# A nanobody against a DUF4440 domain-containing protein

An isoleucine on a strand of the target, a DUF4440 domain-containing protein from Bacillota, offers its branched, nonpolar side chain to two of the nanobody's loops. The site around it combines further hydrophobic residues with the charged side chains of a helix.

Target sequence: MKDAIQTSKTIWNAMHEENKEALETYIMPNAWFVHMGITADRDEEIAIIMKRGIVYDTINIEKQEVNTVGPVTFVYSKMKLTAIVNGQSVTNPFVVTEAYIEEEGKLRLASMSYTRINY

Starting nanobody: QVQLVESGGGLVQPGRSLRLSCAASGYIFVIGKIAWYRQAPGKQRELVASITFAGTTNYADSVKGRFTISRDNGKNTVYLQMNSLKPEDTAVYYCNVVNSDYWGQGTQVTVSS

Computed backbone of the complex, before any changes:
């Protein structure tokens, strides 16, 4: 449980800092990311970040909740995210669903899906 | 909203060239793998070429060496440069975000004497 929140924060910091090594360490090779109905695999997601297609400018995590269902640990991260998308700044409120599986004693991200909050 | 808009189709003689354009809305241009498909009358739609944000490309065997897919990130546009056109390239060409329902309206390419 606390390891999942720490892993989540490490990944979000790595996205902000554009830390490729950390992203590759904590994300499963076959993980998928879903943004507004569009799916990218891990290598595509990392390449987008490294080429600054999406810059994670301000990641304001407001709340994180953990739920373990069988072998999967979910982290639900409520946040206000300011990103620069292809040169344009946008701010959106999200609940991001992050799924983790344990591999050789280490949690790794298997899926990340962005759900925009409609207030 | 998400929109894909194709342009650049037309009637050309065999051996000539055309350049198709696909303009895409902001974030789908970045996140989506963007592809050109084509559909000739009476045939199934087939993949022609695709490109990722990072510039990784893929081509159908039938167009390798003749067609080039590229992207201009400043214009949110993906291009298909079609050289050495043949009558069998005649089709409606569609822009698509791979693994999604995001499709353009299509642009007709006709290669005829």

All structures and outcomes here are computed, with no affinity measurement behind them. Residues are numbered sequentially along each chain, not by an antibody scheme.

That isoleucine is target I38, met at the start by binder Y27, I28 and I31 in CDR1 and by V97 and Y102 in CDR3. Binder V30 in CDR1 and F53 in CDR2 lie against target I48 and its neighbours, while framework residues N73 and N76 hydrogen-bond to target N86. Each step makes changes to the parent, the best design so far, and is compared with it.

## 1. Y27F+V30G

Y27F+V30G is predicted to bind far worse, and the starting design remains the parent. Binder Y27 rests on target M36 and I38, while V30 sits among target I48, G53, I54 and N86. The variant cannot be placed reliably on the target. Removing the whole valine side chain seems costlier than removing a tyrosine hydroxyl, but this step does not separate the two.

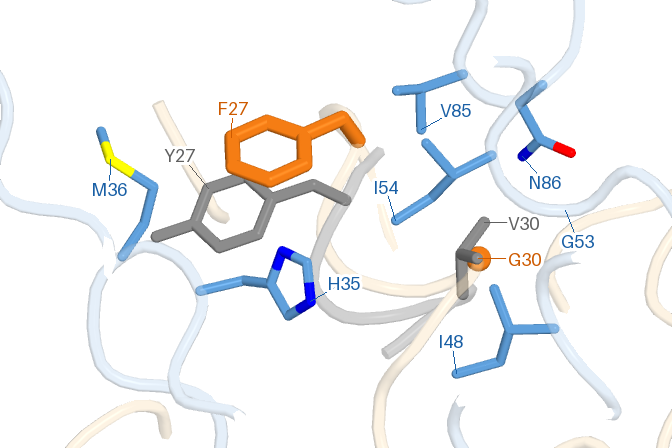
Y27F+V30G near target M36, I48, I54 and N86, with old side chains gray, new ones orange and target residues blue. The close-ups each come from a single predicted structure, whose polar contacts are dashed; the text goes by what most predictions agree on, which may be fewer bonds.

## 2. T52Y+A54E

With T52Y+A54E, predicted affinity falls. Both CDR2 positions make only light contact in the parent, T52 with target E44 and A54 with target A47 and K51. No dependable binding mode emerges afterwards. The tyrosine ring may crowd the helix, or the new glutamate may be repelled by target E44.

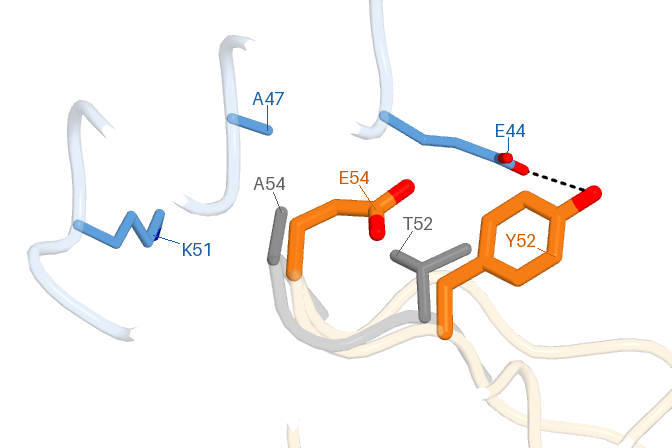
T52Y+A54E beside target E44, A47 and K51.

## 3. I28G+A54L

I28G+A54L ranks far lower than the parent. Glycine removes the CDR1 side chain that leans on target I38 and allows the backbone more freedom. Leucine adds bulk where binder A54 just grazes target A47 and K51. The variant's placement is uncertain, so a looser CDR1 and a crowded CDR2 are both possible explanations.

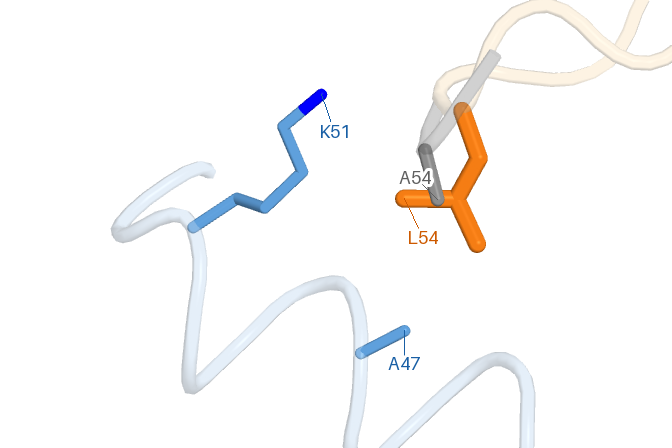
A54L with target A47 and K51.

## 4. V30N+F53L

The pair V30N+F53L comes out far behind in the prediction. In the parent, both positions touch target I48 and G53, and binder F53 also reaches target K51. Asparagine brings a polar amide to a largely nonpolar contact, and leucine offers less surface than the ring. No convincing complex results, perhaps because the cover over target I48 is disturbed from two sides.

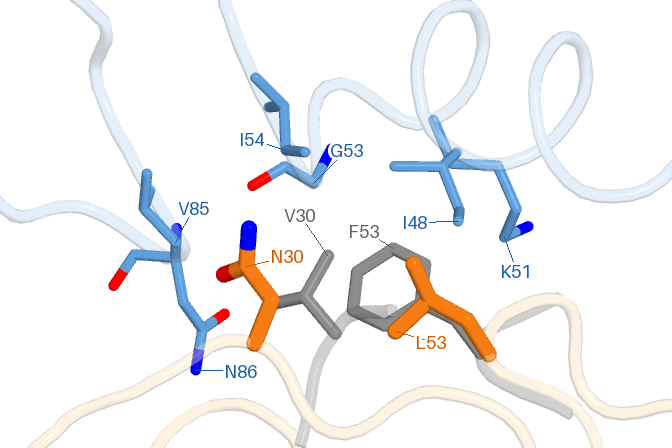
V30N+F53L laid onto the parent's pose, with target I48, K51, G53 and N86.

## 5. I28S+G32D

Predicted affinity falls steeply with I28S+G32D. Both CDR1 positions meet target I38 in the parent, I28 closely and G32 only at its edge, and their replacements have no trustworthy modelled contacts. A hydroxyl and a carboxylate are poor partners for isoleucine, which cannot replace the hydrogen bonds they make with water. That mismatch may underlie the fall.

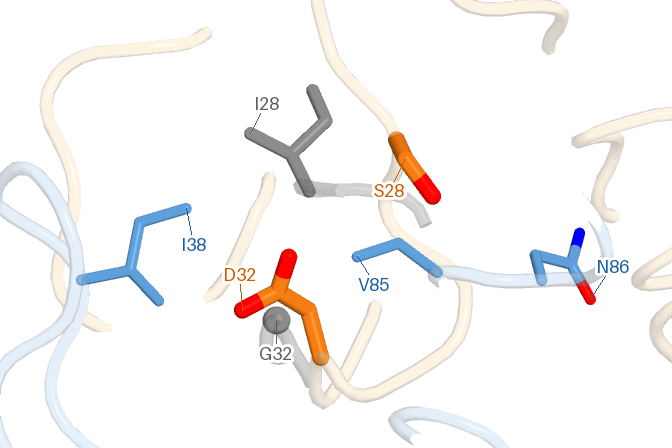
I28S+G32D superimposed on the parent's pose, with target I38, V85 and N86.

## 6. I31V+G32E

I31V+G32E is predicted to bind much worse. Binder I31 fits against target H35, I38 and I54, and valine shortens it by one carbon. Next door, glutamate puts a long, charged side chain where glycine skims target I38. The second change is chemically the more drastic, but with the bound arrangement unresolved, neither can be singled out.

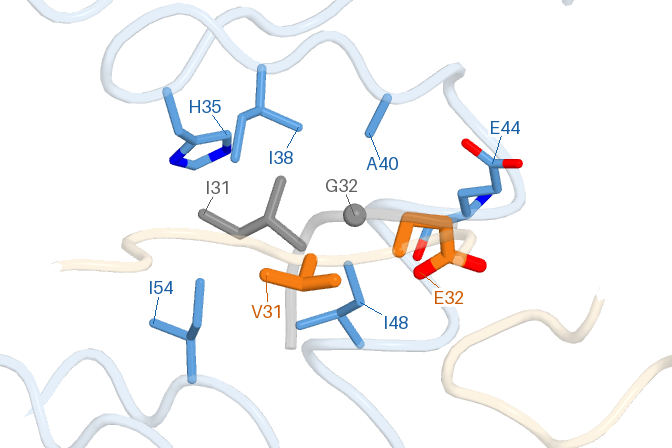
I31V+G32E laid onto the parent's pose, near target H35, I38, E44 and I54.

## 7. I31S+K33T

The variant carrying I31S+K33T ranks lower. Serine has little hydrocarbon to offer target H35, I38 and I54, the partners of binder I31. Threonine removes a positive charge from the end of CDR1, where K33 lightly touches target E44. Lost packing or lost charge attraction could contribute, though the model gives no firm picture of the new interface.

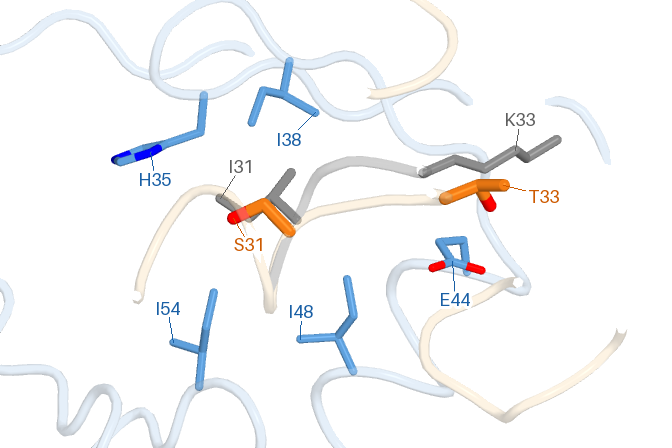
I31S+K33T among target H35, I38, E44 and I54.

## 8. I31T+A54L

I31T+A54L brings a large fall in predicted affinity. Threonine keeps the branching of binder I31, but is smaller and presents a hydroxyl where the parent meets target H35, I38 and I54. Leucine again enlarges the CDR2 residue beside target A47 and K51. Either could spoil the fit, and the variant finds no well-defined position on the target.

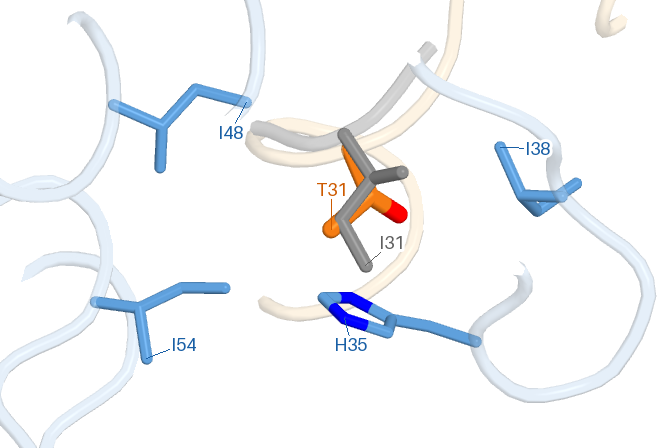
I31T with target H35, I38, I48 and I54.

## 9. Y27W+F53S

In the prediction, Y27W+F53S finishes far behind the parent. Tryptophan widens the binder ring that lies on target M36 and I38, while serine removes the one covering target I48, K51 and G53. The new contacts cannot be read with confidence. Extra aromatic surface in CDR1 apparently does not make up for its loss in CDR2, and may itself fit poorly.

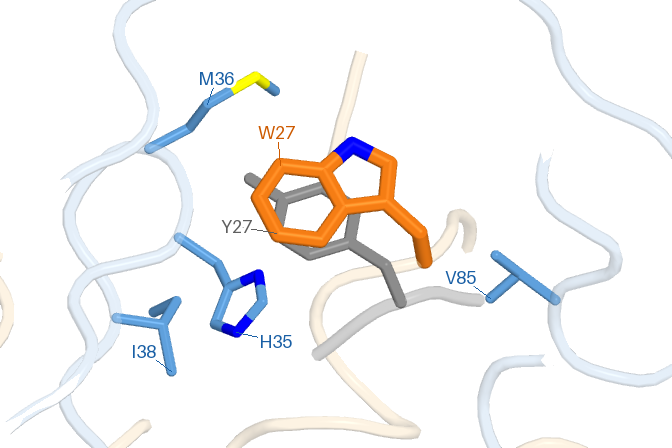
Y27W beside target H35, M36, I38 and V85.

## 10. Y27L+F53Q

Y27L+F53Q is predicted to bind worse. Leucine keeps binder position 27 hydrophobic but lacks the flat face that tyrosine sets against target M36 and I38. Glutamine puts an amide in place of the ring on target I48, K51 and G53. The complex is left poorly defined, which suggests that at least one of these rings helps to seat the nanobody.

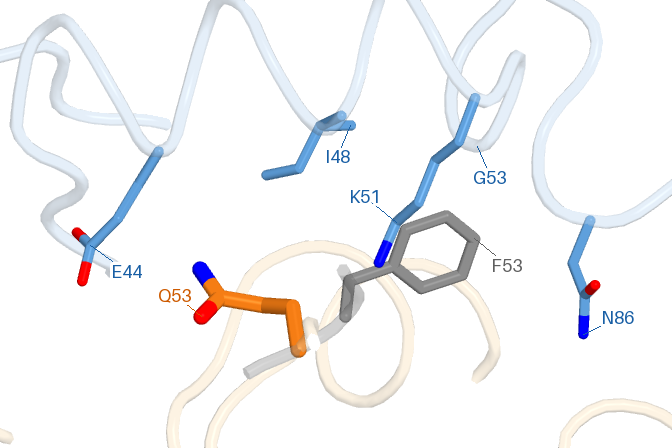
F53Q near target E44, I48, K51 and G53.

## 11. T52R+F53Q

With T52R+F53Q, the design ranks much lower. The CDR2 ring over target I48 is lost again, and a long arginine replaces the threonine that brushes target E44. A salt bridge is conceivable, but no reliable structure supports one. Because F53Q has a different companion here than in step 10, the larger fall cannot be assigned to arginine alone.

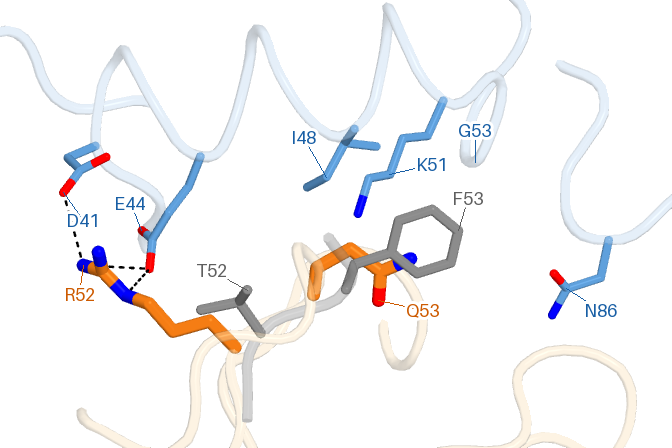
T52R+F53Q with target D41, E44, I48 and K51.

## 12. I31M+K33H

Predicted affinity drops with I31M+K33H, so the starting design is still the parent. Methionine is nonpolar but more flexible than binder I31, and may fit less snugly against target H35, I38 and I54. Histidine is shorter than binder K33 and mostly uncharged, offering less attraction to target E44. Both readings are tentative, since the variant's binding geometry is unclear.

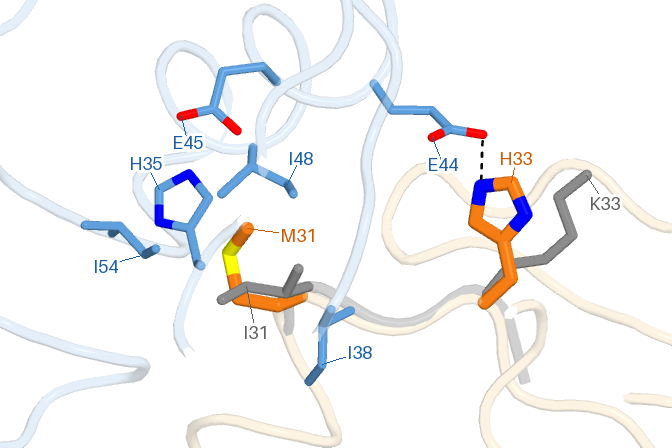
I31M+K33H beside target H35, I38, E44 and I54.

## 13. I28V+V98E

I28V+V98E is predicted to bind better, and both changes pass into the new parent. In CDR1, the close contact of I28 with target I38 becomes a glancing one with valine. In CDR3, position 98 has no lasting target contact before or after. These contacts do not explain the gain, although they suggest that a smaller nonpolar residue is acceptable at binder position 28.

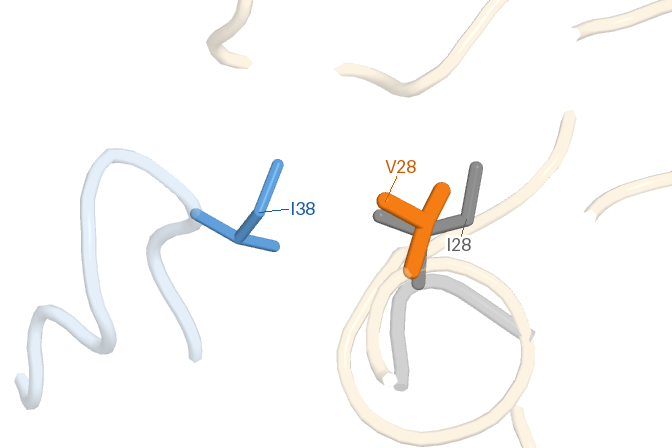
I28V next to target I38.

## 14. F53M+A54K

F53M+A54K comes out far behind the new parent and is not kept. In that parent, binder F53 lies on target I48, K51 and G53 and makes a backbone hydrogen bond to target E44, while binder A54 rests against target K51. The variant has no credible bound arrangement. Methionine may be a poor substitute for the rigid ring, and lysine may be crowded or repelled by target K51.

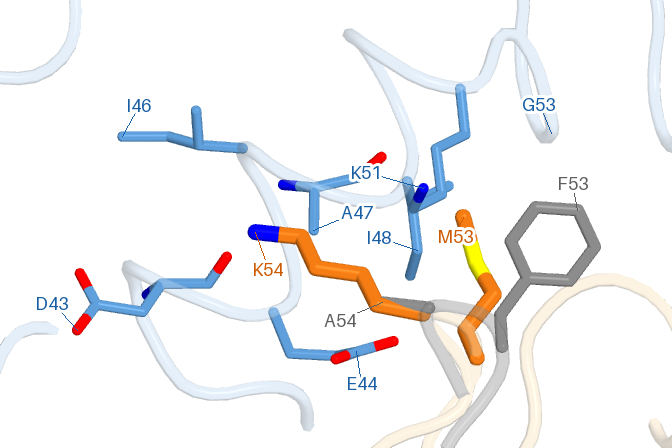
F53M+A54K laid onto the parent's pose, with target E44, A47, I48 and K51.

## 15. A54S+Y102T

Predicted affinity rises with A54S+Y102T, and both changes are carried forward. Where binder A54 leaned on target K51, serine hydrogen-bonds to target E44 through both backbone and side chain. In CDR3, threonine gives up the contact that Y102 made with target I38. Elsewhere, binder V30 regains a contact with target I48 seen in the starting design.

A small hydroxyl-bearing residue suits a carboxylate, donating a hydrogen bond while adding little bulk. This plausibly anchors CDR2 to the helix, but neither change is tested alone, so Y102T may also contribute.

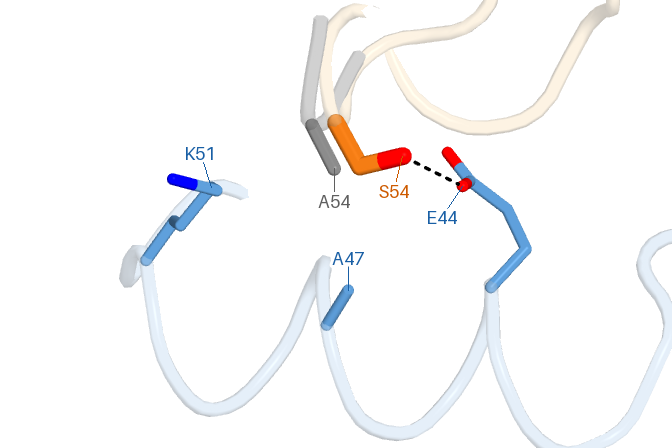
A54S with target E44, A47 and K51.

## 16. I31F+G32L

I31F+G32L ranks far lower, leaving the parent as it is. Two adjacent CDR1 residues grow at once: I31, already against target H35, I38 and I54, and G32, at the edge of target I38. The model no longer settles on a clear complex. Both replacements are hydrophobic, so excess bulk or the loss of glycine's backbone freedom is a plausible cause.

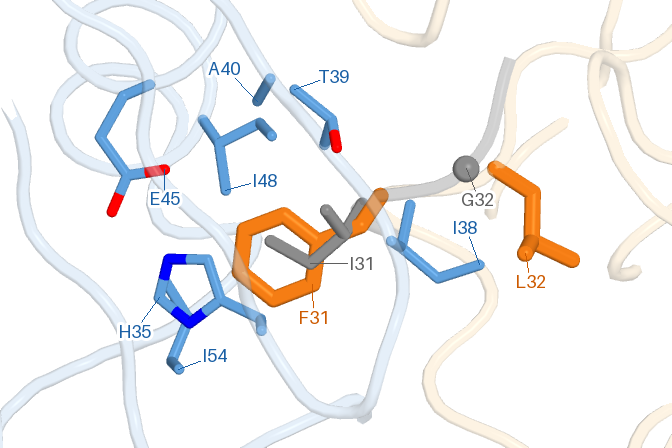
I31F+G32L among target H35, I38, A40, I48 and I54.

## 17. Y27F+I31F

Y27F+I31F is predicted to bind worse and is set aside. Binder F27 keeps the tyrosine's contacts with target H35, M36 and I38 but, lacking the hydroxyl, loses its hydrogen bond to the M36 backbone. Binder F31 retains target H35, I38 and I54 and also reaches I48. Meanwhile, binder F29 loses its packing against target N86, as does binder V30 against target I54.

The larger residue at position 31 may gain its contact by displacing its CDR1 neighbours, and the missing hydrogen bond may add to the cost.

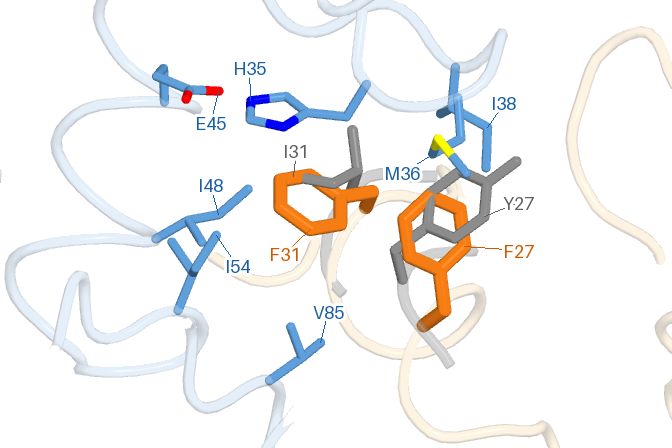
Y27F+I31F near target H35, M36, I38, I48 and I54.

## The final design

The best design overall comes from step 15 and carries I28V+A54S+V98E+Y102T. It ranks far higher than the starting nanobody, and its interface is predicted with moderate confidence.

Final sequence: QVQLVESGGGLVQPGRSLRLSCAASGYVFVIGKIAWYRQAPGKQRELVASITFSGTTNYADSVKGRFTISRDNGKNTVYLQMNSLKPEDTAVYYCNVENSDTWGQGTQVTVSS

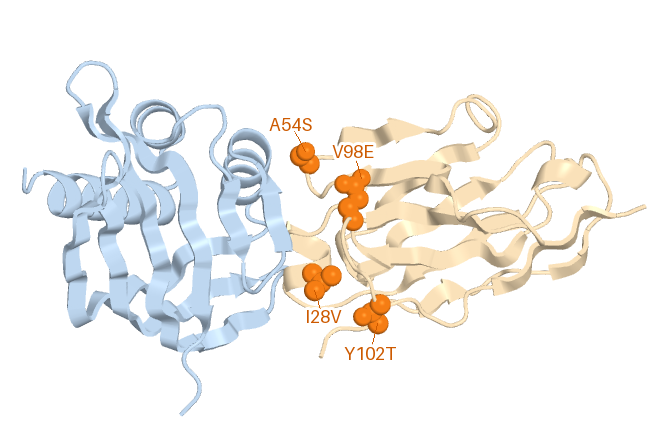
The whole final complex, with the target pale blue, the binder pale orange and side chains that differ from the start as orange spheres.

## What this target wants from a binder

The predictions favor a closely fitted hydrophobic surface. In CDR1, that means tyrosine at 27 to cover target H35, M36 and I38 and bond to the M36 backbone, valine at 30 against target I48, I54 and V85, and isoleucine at 31 against target H35, I38 and I54. Binder V28 and V97 add nonpolar contact with target I38 in the final model, and the ring of binder F53 covers target I48, K51 and G53.

Around that surface, they favor compact hydrogen-bonding residues. Binder T52, S54 and the F53 backbone engage target E44, while framework N73 and N76 hold target N86. Binder E98 and T102 belong to the best design but have no clear role at the interface.

The predictions argue against replacing binder V30, I31 or F53, adding a side chain at G32, reducing position 28 to glycine or serine, and placing bulky or charged residues at 52 or 54. Every variant replacing binder Y27 or K33 also ranks lower. Since all changes come in pairs, these cautions are best supported at binder positions 31 and 53, where varied replacements fall behind with several different companion changes.